# Designing a nanobody against a Solobacterium tetraphosphatase

Our target is bis(5'-nucleosyl)-tetraphosphatase [asymmetrical] from Solobacterium.

Target sequence: MKKEKSCGAIVYRKQEGVIQFLLIHQALGHWTFPKGHVEDGETEQQTAYREIIEETGVEVSFEDGFRVVNTYSPKEDTLKDVIFFLAQPIGGHEEPQPSEVSDVRWLTCVEAHAIITYPSDRALLKKAIDHIRLRGDWKEY

Starting nanobody, numbered sequentially rather than by an antibody scheme: QVQLQESGGGLVQAGGSLRLSCAASGNIRYVRYMGWYRQAPGKEREFVAAIARSGTALYADSVKGRFTISRDNAKNTVYLQMNSLKPEDTAVYYCASGSRKYWGQGTQVTVSS

Predicted structure:
């Protein structure tokens, strides 16, 4: 059984009183959160930071207390873990990485839920929303 | 297409310093994050330090406080100042883009006891 590992984040912001999430449209046609493979002795957050800025142009700061793993089989005899953190933008400029990403968008909760391709990523979105609300740091009710 | 050129490697005694440079040229618009990686003989390549265009820097724990990464955006060049060098820092040092599509050829750093 071959194992693969990627890291990424649910990146969110509050824009004019509305929570928005950063989504990418991959060249293969699906909408998901930014992520990529762990290599070269990087920590999981270093991998996520690198992949997010390369795919989207956005620099992020990670929040403590959120780490979710989605596990699936991309092909027979392979299990893949994708580790997701929660993060906020601290800089950069949204621009797709043209060879791998065709679009980058900030979407509301409703828009993100509607556009996300895979049910597991929609479940991940819900976990992120619940975490943000439980902290009480984000007053958007 | 991006070309990366390292320079500044060499032989130095433990406790000494070296400064590595990595100059980027070509289609550099989408090179948003540049980093240094190193590989010692018989070991896997490992992350050392990286810097975004904004100047935000990241370091491996093993080099924090001893190494400083910086960049000159006008020259599209990234620098790694390596101070308080130890024999375990001996490796070939590679510059790479954040996409990991583009790598330099590497520069040898050897730290003698």

Every structure and binding outcome here is computed, and none is measured by experiment.

## 1. Positions 33 and 59

We begin with tryptophan in place of the binder's Tyr33, in CDR1, and lysine in place of Tyr59, in CDR2. Tyr33 rests against the target's helical Tyr49, Arg50 and Ile53, while the Tyr59 backbone hydrogen-bonds to target Gln46.

In the prediction, the pair appears severely detrimental to binding. No reliable complex emerges. Tryptophan may crowd the helix, but we cannot separate its effect from lysine's. The starting design remains our template, the best so far.

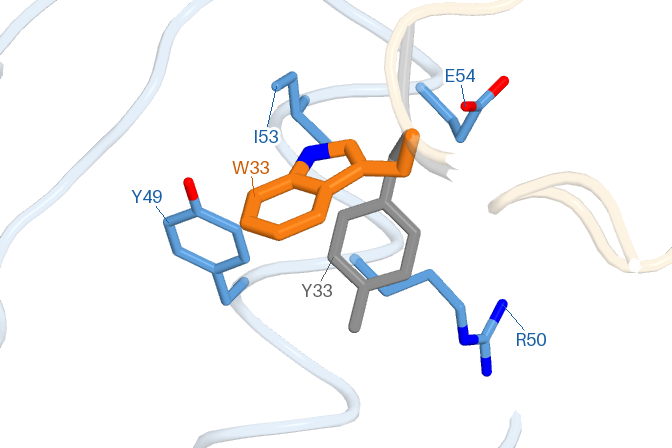
Tryptophan in place of Tyr33, overlaid on the template's pose near target Tyr49, Arg50 and Ile53, with the old side chain gray, the new orange and the target blue. Each close-up shows one of several predicted models, with close polar atoms joined by dashes; some don't hold up in repeat predictions, and the text doesn't count them.

## 2. Position 52

Next comes methionine in place of Ala52, a CDR2 residue that only grazes the target's Tyr49, Ile53 and Glu59.

With methionine, the binder is predicted to bind far less tightly. It has no convincing placement, perhaps because the side chain is too long for the space. We keep the template.

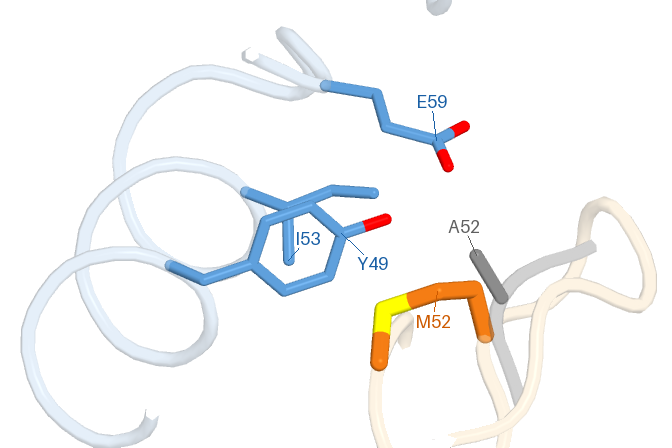
Methionine in place of Ala52, beside target Tyr49, Ile53 and Glu59.

## 3. Position 98

Now take isoleucine in place of Gly98, in CDR3, whose backbone hydrogen-bonds to the target's Arg50.

For this mutant, predicted binding is sharply diminished, and its position is uncertain. Branching close to the backbone may restrict a loop shape that glycine allows. Glycine stays.

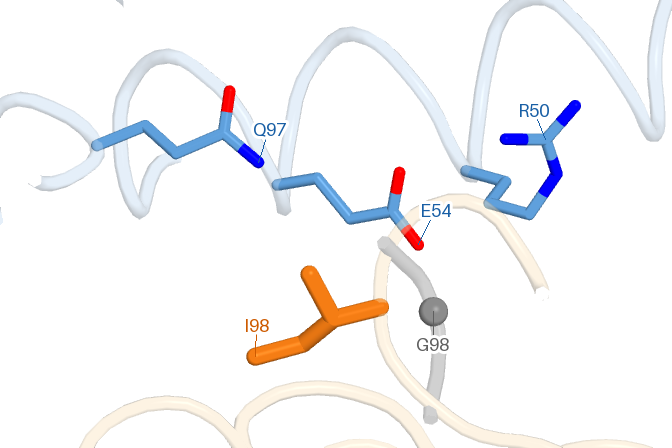
Isoleucine in place of Gly98, near target Arg50, Glu54 and Gln97.

## 4. Positions 56 and 98

This variant has arginine in place of Thr56 and tyrosine in place of Gly98. Thr56, in CDR2, hydrogen-bonds to Glu59 on a target strand; Gly98 bonds to target Arg50.

Its computed affinity is lower than the template's. Yet Arg56 forms a salt bridge with target Glu59 and reaches Ile90, while Tyr98 engages target Glu54, Gln97 and Pro98. Meanwhile, the binder's Arg29 and Tyr30 lose contact with target Glu95, which may offset those gains. We adopt neither substitution.

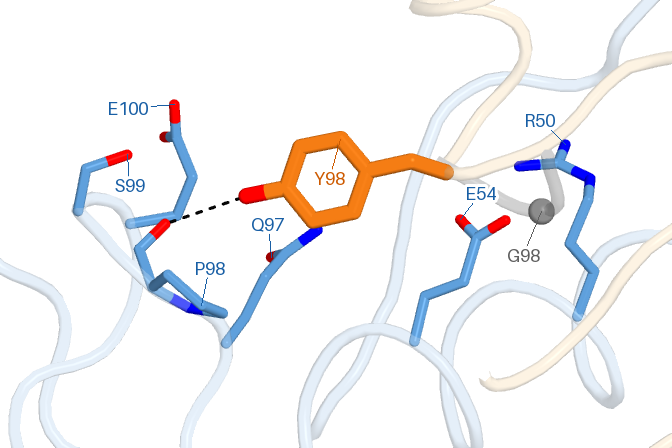
Tyrosine in place of Gly98, among target Arg50, Glu54, Gln97 and Pro98.

## 5. Positions 33 and 59

We return to tryptophan in place of Tyr33, now with asparagine in place of Tyr59. Both tyrosines meet the target helix, the first around Arg50 and the second at Gln46.

The predicted consequence is greatly weakened binding, again without a dependable pose. Tryptophan is the common suspect, but both variants also remove Tyr59. The template stands.

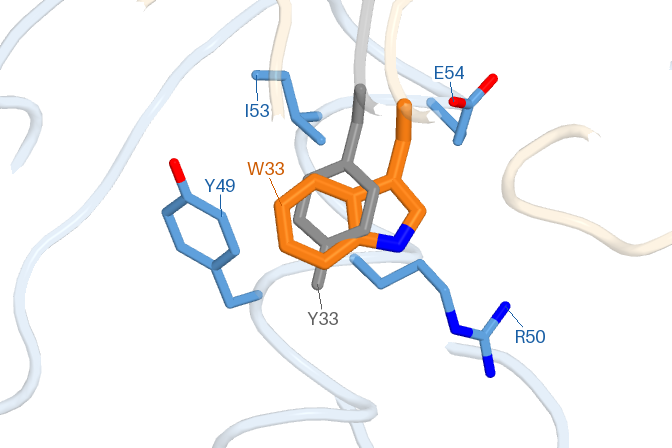
Tryptophan in place of Tyr33, near target Tyr49, Arg50, Ile53 and Glu54.

## 6. Position 52

Consider valine in place of Ala52, which makes only glancing contact with the target's Tyr49, Ile53 and Glu59.

Valine appears beneficial to predicted binding. It packs against target Tyr49 and Ile53, and the binder's Tyr30 and Arg32 gain backbone hydrogen bonds to target Gln97 and Glu54, respectively. The likely lesson is a small hydrophobic gap, which alanine underfills and methionine overruns. This variant becomes the template.

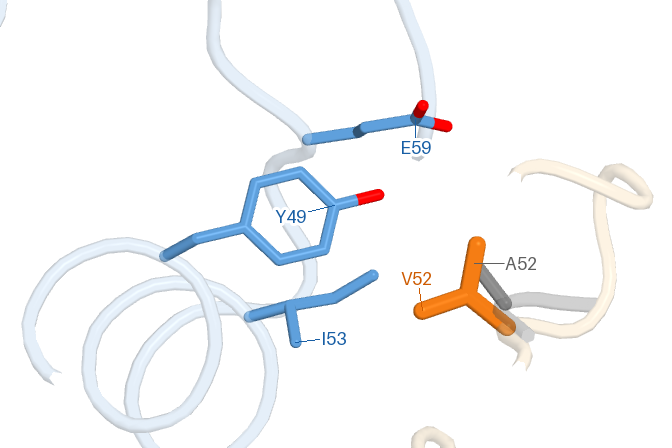
Valine in place of Ala52, beside target Tyr49, Ile53 and Glu59.

## 7. Positions 30 and 56

Here we have arginine in place of Tyr30 and arginine in place of Thr56. Tyr30, in CDR1, touches the target loop at Glu95, Gln97 and Pro98; Thr56 contacts target Glu59.

With both, the binder is expected to bind more tightly. Arg30 finds no lasting partner. Arg56, however, pairs its positive charge with target Glu59, lies against Ile90 and hydrogen-bonds to that residue's backbone. This suggests Arg56 drives the gain, though the pair cannot prove it. Both enter the template.

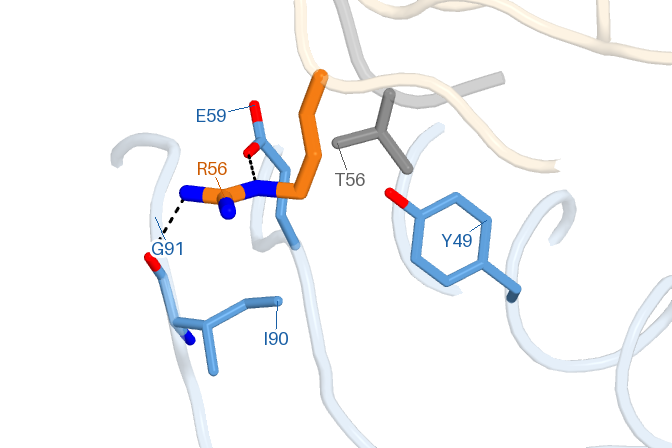
Arginine in place of Thr56, near target Tyr49, Glu59 and Ile90.

## 8. Positions 32 and 33

Now we try asparagine in place of Arg32 and glutamate in place of Tyr33, which lies along the target helix. Arg32, also in CDR1, forms a salt bridge with target Glu95 and hydrogen-bonds to the target backbone at Ile53, Glu54, Glu95 and Pro96.

This mutant's modelled binding is greatly diminished, with no credible complex. Asparagine probably lacks the reach and charge to link helix and loop, and glutamate brings negative charge near target Glu54. Either could be responsible, and we keep neither.

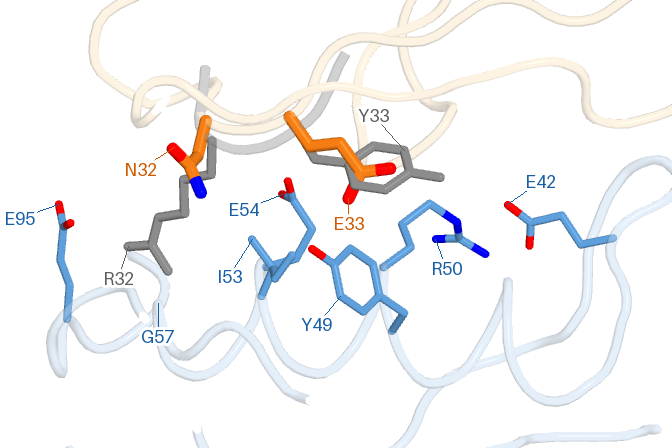
Asparagine in place of Arg32 and glutamate in place of Tyr33, overlaid on the template's pose near target Arg50, Ile53, Glu54 and Glu95.

## 9. Positions 30 and 33

Next are tyrosine in place of Arg30, which has no stable target contact, and methionine in place of Tyr33, which touches target Tyr49, Arg50 and Ile53.

Predicted affinity is higher than the template's. The restored Tyr30 lies against target Glu95, Gln97 and Pro98, and the binder's Arg29 regains a salt bridge to Glu95 lost in variant 7. Met33 keeps contact with target Tyr49 and Arg50. The recovered loop contacts could explain the gain, as could methionine's flexible fit. We carry both forward.

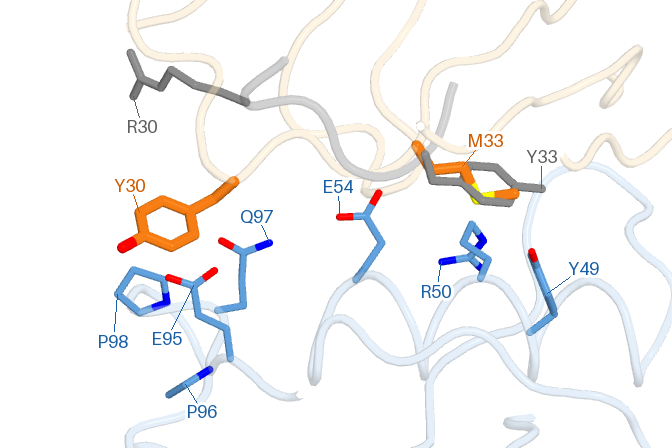
Methionine in place of Tyr33 and tyrosine in place of Arg30, near target Tyr49, Arg50, Glu95, Gln97 and Pro98.

## 10. Positions 32 and 98

Take aspartate in place of Arg32 and histidine in place of Gly98. Arg32 links the target helix to Glu95, and the Gly98 backbone now bonds to target Glu54.

The computed consequence is much weaker binding, with no trustworthy pose. Aspartate would face an acid and backbone carbonyls, probably an unfavorable setting, and histidine may also disturb CDR3. The template is unchanged.

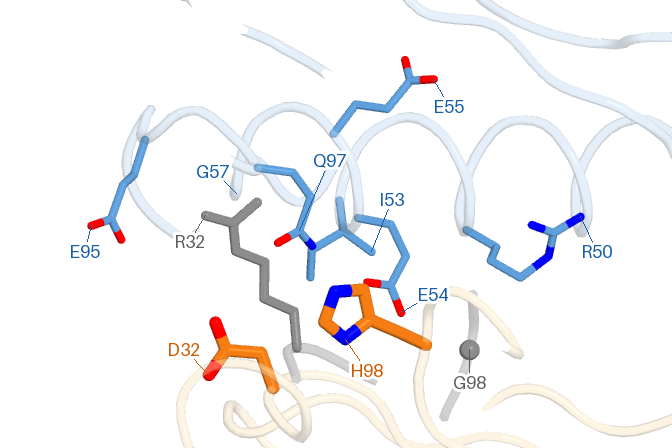
Aspartate in place of Arg32 and histidine in place of Gly98, overlaid on the template's pose near target Arg50, Glu54, Glu95 and Gln97.

## 11. Positions 32 and 100

Aspartate in place of Arg32, the partner of target Glu95, now comes with asparagine in place of Arg100. That CDR3 arginine forms salt bridges with the target's Asp40 and Glu42, despite lying against the like-charged target Arg50.

The pair appears strongly detrimental to predicted binding, and the placement is unresolved. Removing positive charge opposite both acidic loops is a plausible cause, though we cannot divide the blame. Both arginines stay.

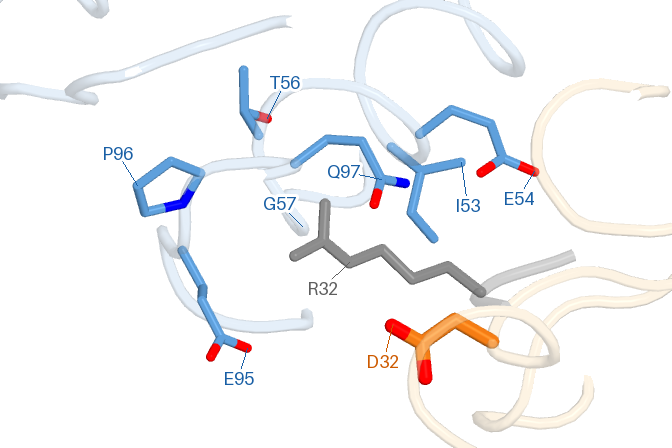
Aspartate in place of Arg32, overlaid on the template's pose near target Ile53, Glu54, Glu95 and Pro96.

## 12. Positions 58 and 97

Here is phenylalanine in place of Leu58, with valine in place of Ser97. Leu58, in CDR2, nestles against target Gln46 and Tyr49; Ser97, in CDR3, has no persistent target contact.

With these, the binder is modelled as binding much less tightly. Phe58 retains only target Tyr49, and Val97 finds no partner. The binder's framework residues Tyr37 and Arg45 stop packing against target Asp40, so either substitution may shift the fit. We adopt neither.

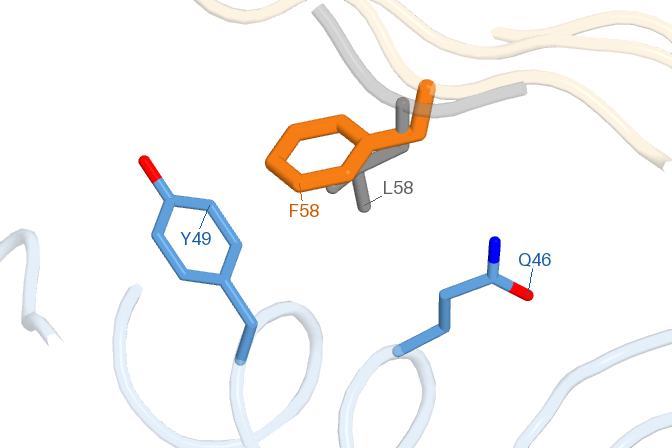
Phenylalanine in place of Leu58, beside target Gln46 and Tyr49.

## 13. Position 29

Now consider tryptophan in place of Arg29, a CDR1 residue that forms a salt bridge with the target's Glu95.

This mutant's expected binding is sharply diminished. Trp29 makes no sustained contact, and neighboring Tyr30 loses its hold on target Glu95 and its hydrogen bond to Gln97. Since the substitution comes alone, it points to Arg29 helping to secure this loop, probably through charge. Arginine stays.

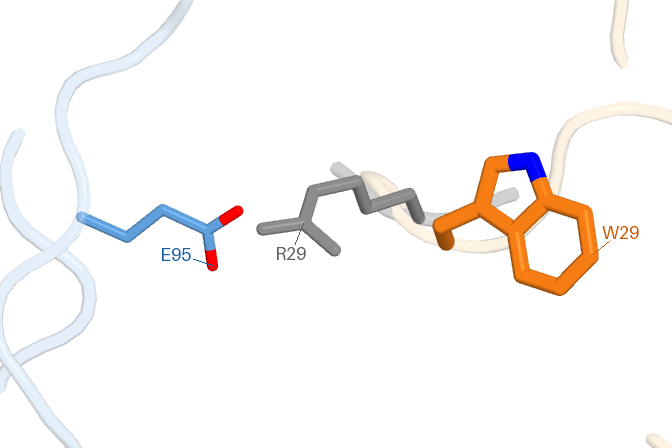
Tryptophan in place of Arg29, near target Glu95.

## 14. Positions 33 and 56

This variant has tyrosine in place of Met33 and histidine in place of Arg56. Met33 touches target Tyr49 and Arg50; Arg56 touches target Tyr49 and Ile90 and pairs with Glu59.

Modelled affinity is lower than the template's. Tyr33 extends its contacts to target Ile53 and Glu54, but His56 keeps only a hydrogen bond to Glu59. Losing arginine's charge and reach is a reasonable explanation, although tyrosine may contribute. The template holds.

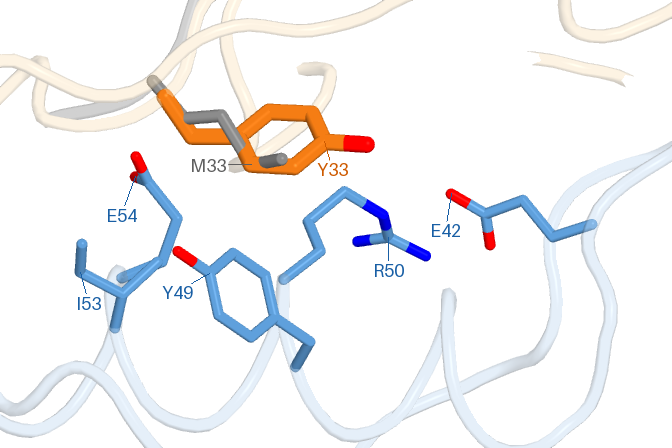
Tyrosine in place of Met33, near target Tyr49, Arg50, Ile53 and Glu54.

## 15. Positions 33 and 101

Next we try leucine in place of Met33, which packs against target Tyr49 and Arg50, and arginine in place of Lys101, a CDR3 residue that just brushes target Ser99.

The expected consequence is substantially weakened binding. Leu33 trades target Tyr49 for Ile53, and Arg101 gains a salt bridge to target Glu100. But the binder's Tyr37 and Arg45 let go of target Asp40, breaking the Arg45 salt bridge. That loss may outweigh the new pairing; which substitution causes it is unclear. We keep neither.

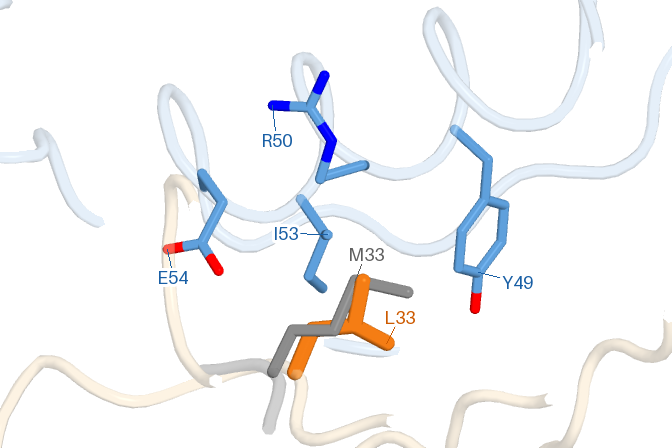
Leucine in place of Met33, near target Tyr49, Arg50 and Ile53.

## 16. Positions 99 and 100

In CDR3, take aspartate in place of Ser99 and glycine in place of Arg100. The Ser99 backbone bonds to target Glu54, and Arg100 pairs with target Asp40 and Glu42.

Together they appear highly detrimental to computed binding, leaving no well-defined complex. Adding an acid while removing a base probably suits this acidic surface poorly. We retain the template.

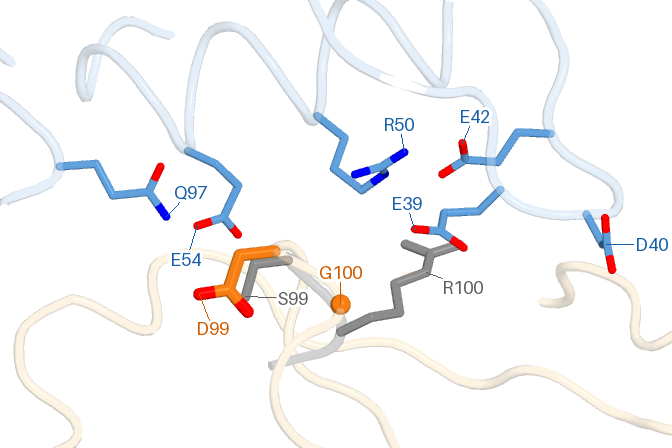
Glycine in place of Arg100 and aspartate in place of Ser99, near target Asp40, Glu42, Arg50 and Glu54.

## 17. Positions 30 and 58

Here we have leucine in place of Tyr30 and phenylalanine in place of Leu58. Tyr30 covers target Glu95, Gln97 and Pro98, while Leu58 meets target Gln46 and Tyr49.

With this pair, the binder is predicted to bind far less tightly. Leu30 reaches only target Pro98. Phe58 keeps both helix contacts, yet the binder's Tyr37 and Arg45 lose their packing on target Asp40, as in variant 12. Phenylalanine may displace the framework, and losing tyrosine's ring may add to the cost. Neither is adopted.

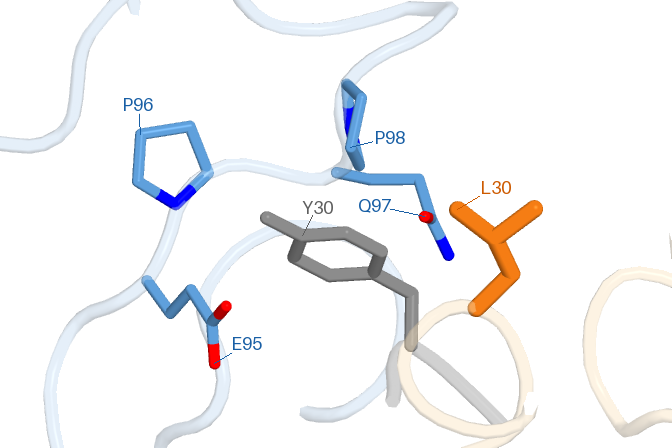
Leucine in place of Tyr30, beside target Glu95, Pro96, Gln97 and Pro98.

The best design overall is therefore variant 9, with methionine in place of Tyr33, valine in place of Ala52 and arginine in place of Thr56. Its interface is confidently modelled, and its predicted binding is far better than the starting nanobody's.

Final sequence: QVQLQESGGGLVQAGGSLRLSCAASGNIRYVRMMGWYRQAPGKEREFVAAIVRSGRALYADSVKGRFTISRDNAKNTVYLQMNSLKPEDTAVYYCASGSRKYWGQGTQVTVSS

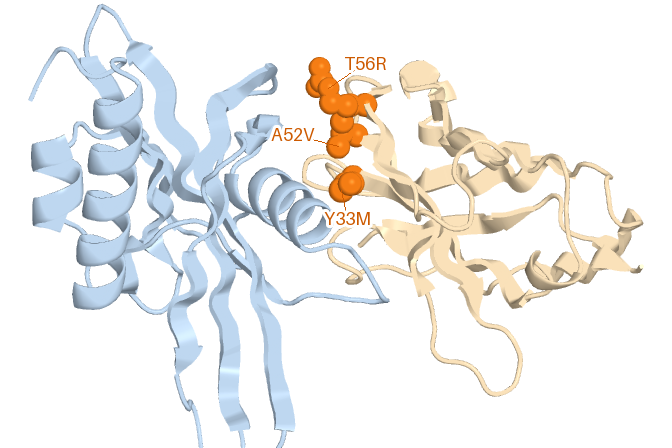
The final complex, with the target pale blue, the binder pale orange and side chains that differ from the start as orange spheres.

So what does this target want? The predictions favor long, positively charged side chains facing its acids: binder Arg29 and Arg32 at Glu95, Arg56 at Glu59, Arg45 at Asp40, and Arg100 at Asp40 and Glu42.

Against the target helix, they favor modest hydrophobic side chains: Val52, Leu58 and Met33, although methionine's advantage over tyrosine is never isolated. They also favor the binder's Tyr30 ring on the target loop around Pro98, and Gly98 and Ser99 offering backbone hydrogen bonds to target Glu54.

The clearest things to avoid, each tested alone, are tryptophan at binder position 29, methionine at 52 and isoleucine at 98. Paired substitutions also argue against tryptophan at 33, phenylalanine at 58, acids at 32, 33 or 99, and removing Arg32 or Arg100. Above all, the predictions favor new contacts that leave the existing hold on target Asp40 and Glu95 intact.